# Reshaping a minibinder against a DUF3783 domain-containing protein

The starting design was a 63-residue minibinder, three helices and a C-terminal tail, set against a DUF3783 domain-containing protein from Bacillota. None of these binders was made or assayed; structures and binding effects alike are predictions.

Target sequence: MSFKMILAVNFTPDRLKQLKLLGMLTKAQVKSVAETEMNKSVGTLLGLSEEEIAEIKSMKTESNQTAVHEQIEEDSSLEPVTKEAIILCGFDNSSVNLLLNSIRRSRLKNVPLKAMLTPSNISWTIQIILQELAKEHEYFHKNK

Starting binder: QEELRKKFEELVEKFRKGEGPRAELIAEIYHFLKENKKEMSEELRNKAKEFLYENSLFYHDYN

The predicted pose of the binder on its target:
Amino acid sequence: MSFKMILAVNFTPDRLKQLKLLGMLTKAQVKSVAETEMNKSVGTLLGLSEEEIAEIKSMKTESNQTAVHEQIEEDSSLEPVTKEAIILCGFDNSSVNLLLNSIRRSRLKNVPLKAMLTPSNISWTIQIILQELAKEHEYFHKNK
Amino acid sequence: QEELRKKFEELVEKFRKGEGPRAELIAEIYHFLKENKKEMSEELRNKAKEFLYENSLFYHDYN
């Protein structure tokens, strides 16, 4: 896998157009995730085979090889995530920083949910990623 | 210093065992790092950052 992709969820057509312009600046393709695709994994949406997904999952660091959280399931009792979200696939740290800085200077600066694809989440469905991302966003920003 | 290292190890063990909601446990480690960064050894800070980089969906946005 040698490409950059931005998966966009809950974007309006106008804001998706703006995101596509930022994607061009960072040489990333932008794909809008349809409601019918929420139960597909990130890896599947990227066009990866099951074997390729398994290979990516095996790239975890030694210190985290047994730290996979076994309780990750879709929670149908939660309200659907309606906030705008993006998932950055194939970005390295410098590319992520470039994109995030560009977003902060654009009309998209108010997008609340931004996630990185990692070996740990390549096989998660989009719905699970959105639920976990919204929870992390809430807990990271709790006033303590 | 030793107290901070033991606390971090307890938090990671809790996460590894799945003793609570994933997102809450990750956020707990993030806040531990944020609140104790100046008192932590460089080695411990790097371990906490590596954990968050590997396991958090959101961690990159706040850097």

The binder's second helix lay against the target's C-terminal helix. Binder R22 formed salt bridges with target E132 and E136, while binder A23, E24, I26, A27, Y30 and H31 gathered around target Y139 and F140. From the tail, L57 reached among target A115, N121, W124, E132 and L133, and F58 rested beside target H137 and F140. Both hydrogen-bonded through their backbones to target E136. Each round altered the best design so far, the template.

## Round 1: R5E

Introduced into this binder, R5E was predicted to be neutral, so the template stayed. Neither arginine nor glutamate at this helix 1 position kept a lasting contact with the target.

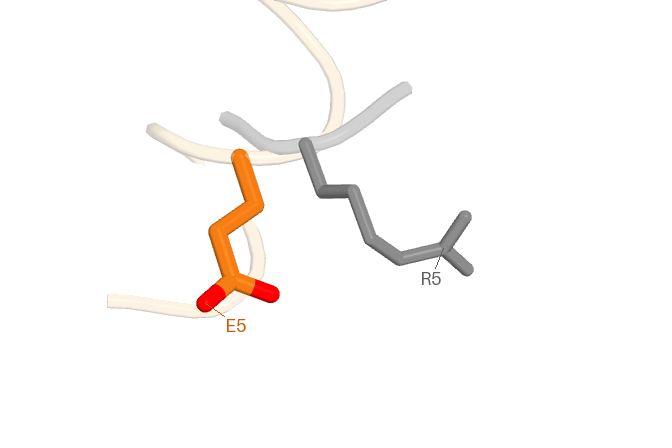
R5E, with the old side chain gray and the new one orange; target residues, blue in close-ups, are too distant to appear here. Here and below, any dashes link polar atoms that lie close in one sampled model; the description keeps to bonds found in a majority of the models.

## Round 2: R16K, Y53R, L57E

When R16K, Y53R and L57E went into the template, predicted binding weakened. The first two were peripheral. Binder E57 gained a hydrogen bond to target N121 but lost target A115 and brought its charge close to target E136. An acid in this largely hydrophobic site was the likeliest cost.

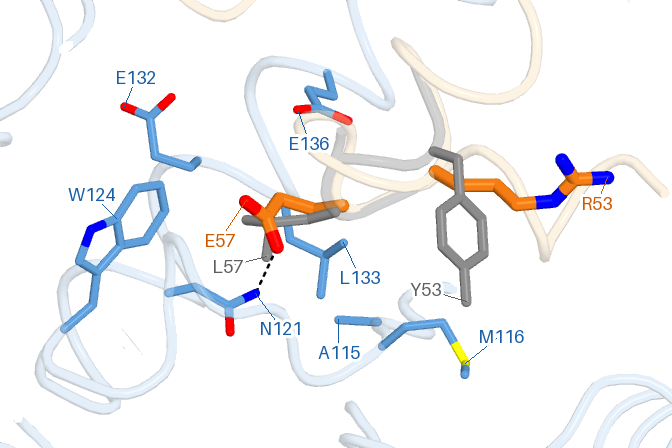
L57E and Y53R, with target A115, N121, W124, L133 and E136.

## Round 3: R22Q, S56I, F58H

What R22Q, S56I and F58H did to predicted binding was reduce it sharply. No reliable complex emerged, leaving the cause open, though glutamine cannot keep R22's salt bridges and isoleucine lacks the S56 hydroxyl that bonded to target E136.

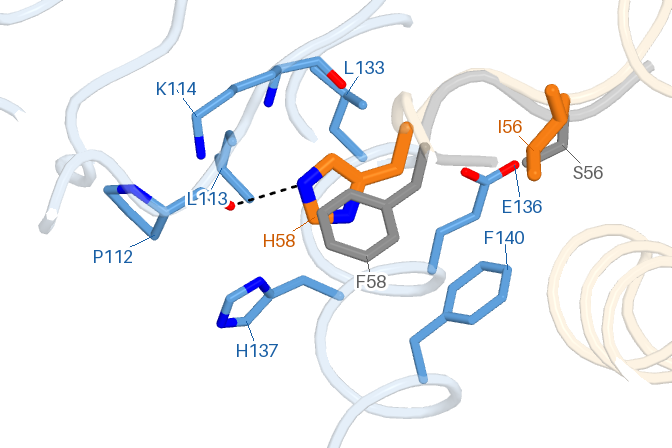
F58H and S56I, with target K114, L133, E136, H137 and F140.

## Round 4: A23V, L57R, D61Y

Together, A23V, L57R and D61Y were a major setback for computed binding, and the binder's placement became uncertain. Valine may have crowded the target helix, arginine put charge where leucine had packed, and tyrosine could not keep D61's salt bridge to target K114.

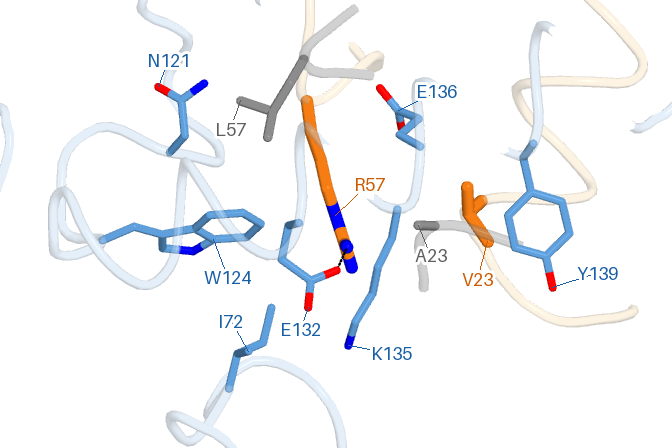
L57R and A23V, with target W124, E132, K135, E136 and Y139.

## Round 5: G18N, R22W, L25P

With G18N, R22W and L25P introduced, predicted binding fell steeply, again without a trustworthy pose. Binder G18 and L25 had only brushed target H69, but replacing a loop glycine and putting proline in helix 2 could have disturbed the fold. Tryptophan also removed R22's charge.

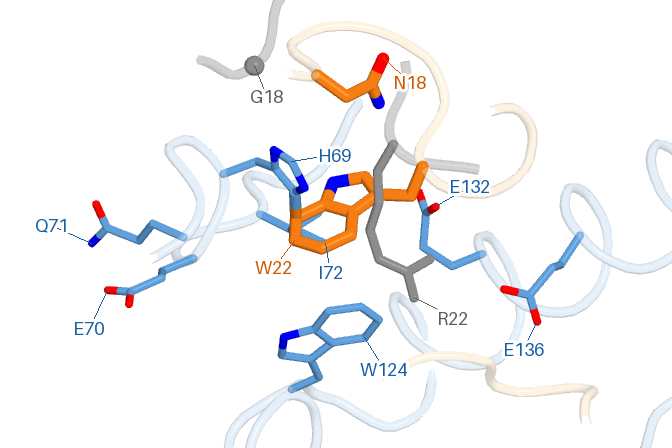
R22W and G18N, with target H69, I72, W124, E132 and E136.

## Round 6: F15Y, E24Y, E54M

The F15Y, E24Y and E54M variant did essentially nothing to predicted binding and was not kept. Binder Y24 still lay against target Y139, Y15 gave up the packing on target A67 and H69, and M54 lost the hydrogen bonds to target S120. Those loop contacts seemed dispensable, unless the changes offset one another.

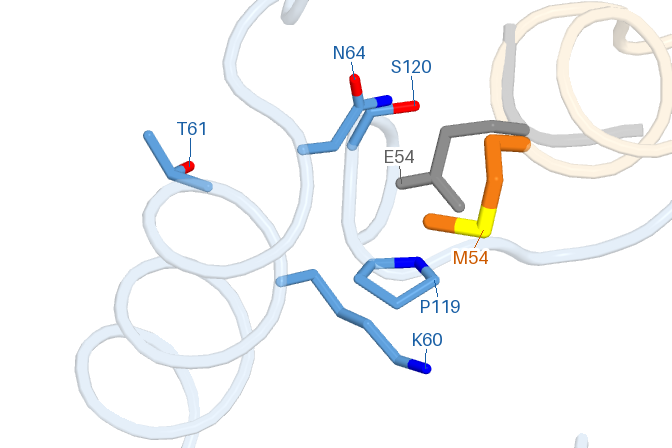
E54M, with target K60, T61, N64, P119 and S120.

## Round 7: F15H

On its own, F15H was a neutral change for modelled binding, and the starting design remained the template. Histidine only grazed target A67 and H69, again suggesting that this helix 1 contact contributed little.

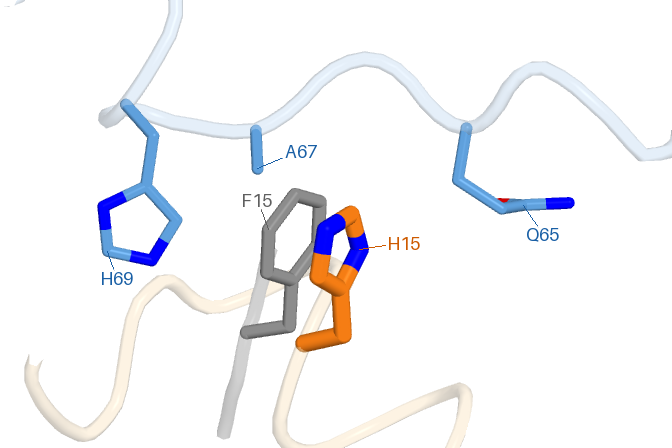
F15H, with target Q65, A67 and H69.

## Round 8: E24K, L57V, F58E

When E24K, L57V and F58E were introduced, predicted binding improved, and this became the template. Binder K24 stayed on target Y139. The smaller V57 still packed against target W124 and L133 and gained a backbone hydrogen bond with M116 in a target strand, consistent with valine's preference for extended conformations. Binder E58 hydrogen-bonded to target H137, which a phenyl ring could not do, and binder Y59 picked up target V96 and L100. Binder R22 lost both salt bridges. The tail appeared better seated, though no single change could be credited.

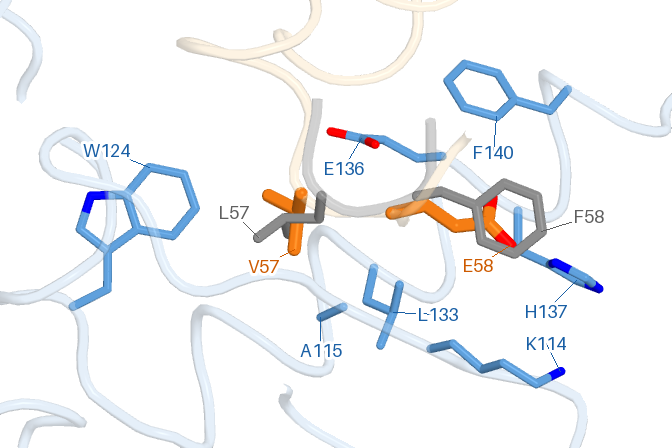
L57V and F58E, with target A115, W124, L133, E136, H137 and F140.

## Round 9: A23L

Relative to the new template, A23L greatly reduced predicted binding. Alanine had fitted against target K135, E136 and Y139; leucine kept only E136. Its binder neighbours R22 and K24 lost target W124 and Y139, respectively, as though the bulk had wedged the helices apart.

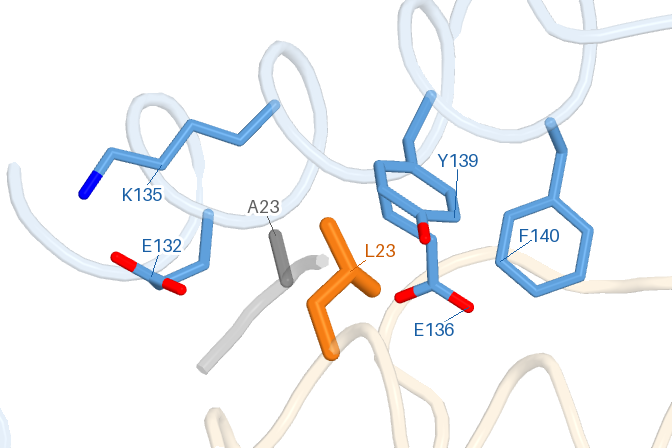
A23L, with target E132, K135, E136, Y139 and F140.

## Round 10: A27P, V57T, E58Y

In this binder, A27P, V57T and E58Y were a large predicted setback. Binder Y58 kept the hydrogen bond to target H137, but the more polar T57 lost target W124. Proline retained alanine's contacts yet may have distorted helix 2, since binder A23 came off target Y139 and binder I26 off target F140.

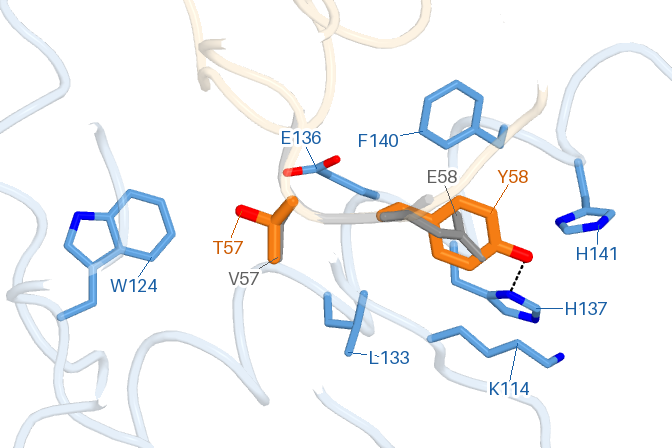
E58Y and V57T, with target W124, L133, E136, H137 and F140.

## Round 11: V57K

When V57K alone entered the template, predicted binding was severely weakened. The binder could not be placed with confidence. Presumably a long, charged side chain did not suit valine's hydrophobic seat against target W124 and L133.

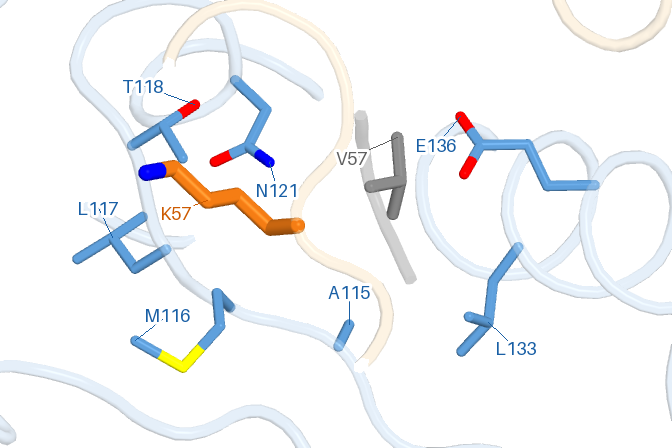
V57K laid onto the template's pose, with target A115, M116, N121, L133 and E136.

## Round 12: A23Q, K24E, F51L

The effect of A23Q, K24E and F51L was to cut predicted binding heavily. The contacts did not explain it: binder Q23 added a hydrogen bond to target E132, E24 stayed on target Y139, L51 was marginal, and R22 regained its salt bridges. By analogy with A23L, size at position 23 was a suspect.

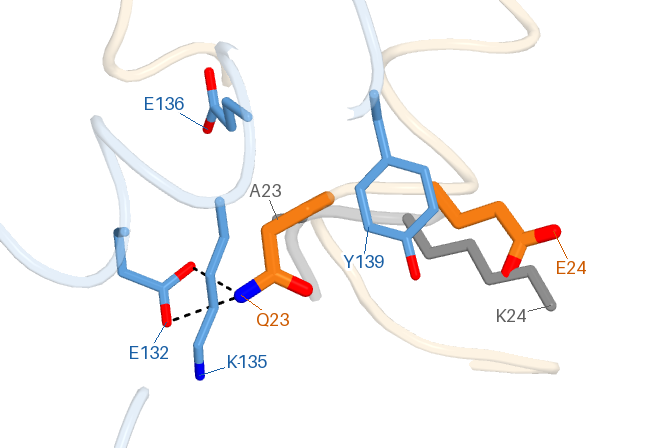
A23Q and K24E, with target E132, K135, E136 and Y139.

## Round 13: K17E, P21R, E58D

K17E, P21R and E58D amounted to a severe setback for computed binding. Position 17 was hardly engaged, but binder R21 came near the like charge of target K135. Binder D58, one methylene shorter than glutamate, no longer reached target H137. Either could have contributed, and the return of R22's salt bridges did not compensate.

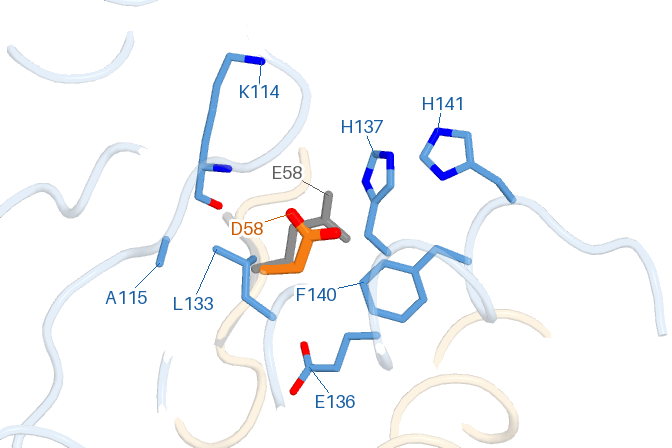
E58D, with target L133, E136, H137 and F140.

## Round 14: A23E, E54K, S56N

Once A23E, E54K and S56N were introduced, predicted binding dropped far below the template's, with no dependable pose. Glutamate at 23 would have put bulk and negative charge beside target E136. The other changes replaced side chains that had hydrogen-bonded to target N64 and E136.

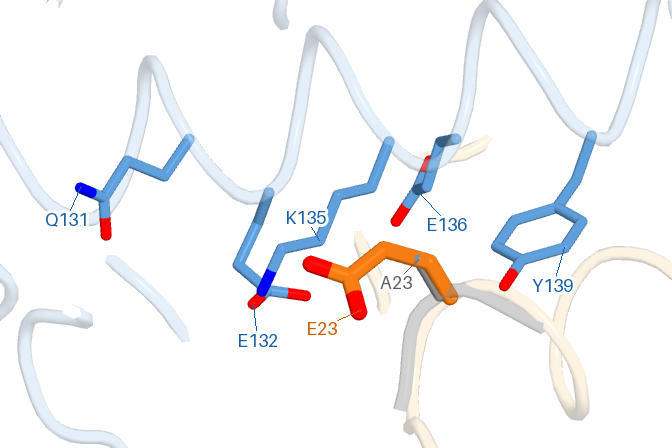
A23E laid onto the template's pose, with target E132, K135, E136 and Y139.

## Round 15: F15D, E58K, D61E

What F15D, E58K and D61E did to modelled binding was lower it greatly. Binder positions 15 and 61 had no persistent contacts in this template, which pointed toward K58. It kept the backbone bond to target E136 but lost both the hydrogen bond to target H137 and the packing on H137 and F140.

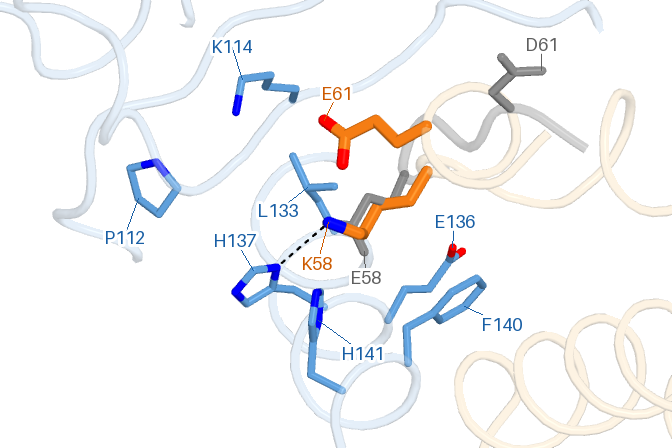
E58K and D61E, with target K114, L133, E136, H137 and F140.

## Round 16: R22H

Introduced alone, R22H was a large setback for predicted binding. Arginine had lain against target W124, whereas histidine touched target H69 and I72 instead. As the template already lacked the salt bridges, arginine's value probably lay in reaching the tryptophan.

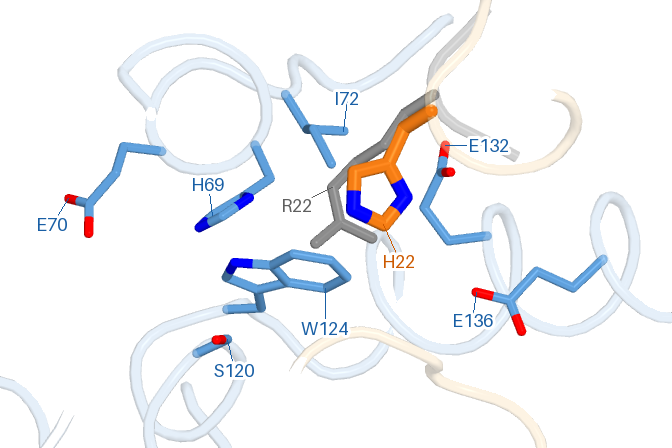
R22H, with target H69, I72, W124, E132 and E136.

## Round 17: I26L

When I26L was introduced, predicted binding improved, and the change was carried forward. Leucine packed against target F140 as isoleucine had. Binder H31 gained a hydrogen bond to that residue's backbone, while binder S56 lost its bond to target E136. Moving the side-chain branch outward may have let helix 2 settle better around the ring.

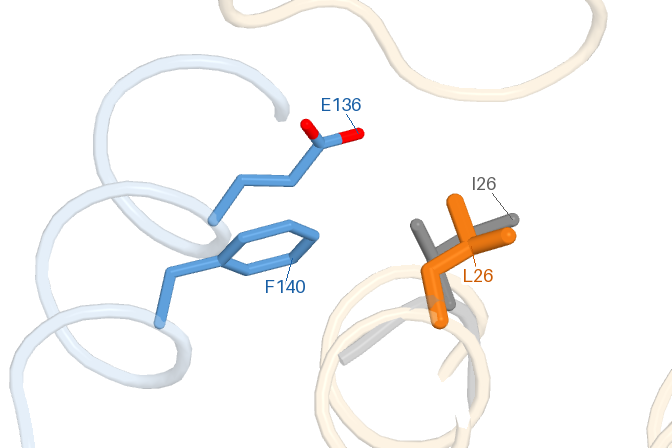
I26L, with target E136 and F140.

## Round 18: Q1S, K14R, Y59I

The Q1S, K14R and Y59I variant strengthened predicted binding and became the template. Only position 59 was steadily engaged, making it the probable source. Isoleucine kept the backbone bond to target K114 and the packing on M116, but traded target V96 and L100 for L88, K114 and A115. A compact, β-branched residue plausibly suited this strand surface.

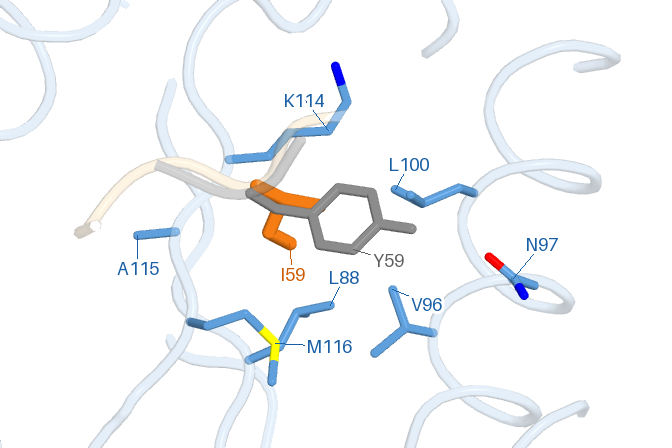
Y59I, with target L88, V96, L100, K114, A115 and M116.

## Round 19: A27S, V57W, E58R

Introduced together, A27S, V57W and E58R were a major predicted setback and gave no credible pose. Tryptophan was probably too large for valine's site, arginine replaced the partner of target H137, and serine added polarity against target Y139 and F140.

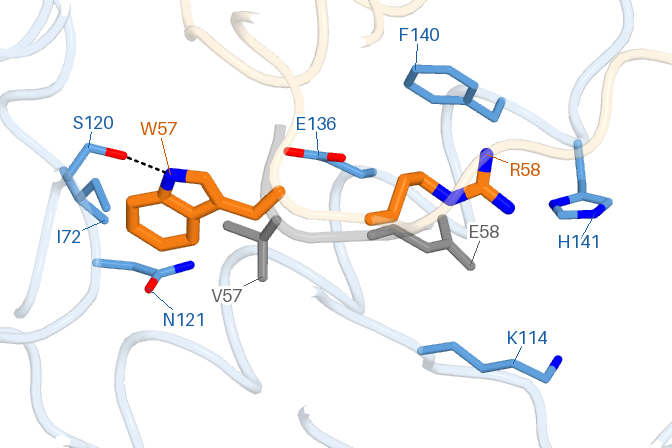
V57W and E58R, with target K114, N121, E136, F140 and H141.

## The resulting design

The best design came from round 18 and carried Q1S, K14R, E24K, I26L, L57V, F58E and Y59I. It had a confidently modelled interface and was predicted to bind far better than the start.

Final binder: SEELRKKFEELVERFRKGEGPRAKLLAEIYHFLKENKKEMSEELRNKAKEFLYENSVEIHDYN

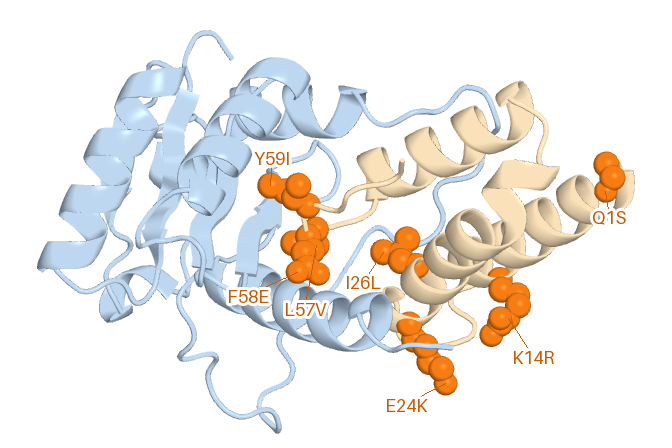
The final complex, with the target pale blue, the binder pale orange and side chains that differ from the start as orange spheres.

## What this target wants from a binder

The predictions favored a tail that pairs its backbone with target K114 and M116 and also bonds to target E136. The best arrangement had valine at binder 57 against target W124 and L133, glutamate at 58 reaching target H137, and isoleucine at 59 on the target's strands, although each arrived alongside other changes. On helix 2, they favored arginine at 22 against target W124, a small alanine at 23, and binder L26, A27, Y30 and H31 around target F140.

They disfavored anything larger than alanine tried at 23, replacement of R22 and charge at 57. Variants with proline inside helix 2, or with aspartate or a basic residue at 58, also fared badly, always in combination. Binder positions 5, 15 and 24 appeared tolerant, and extra salt bridges did not rescue predicted binding.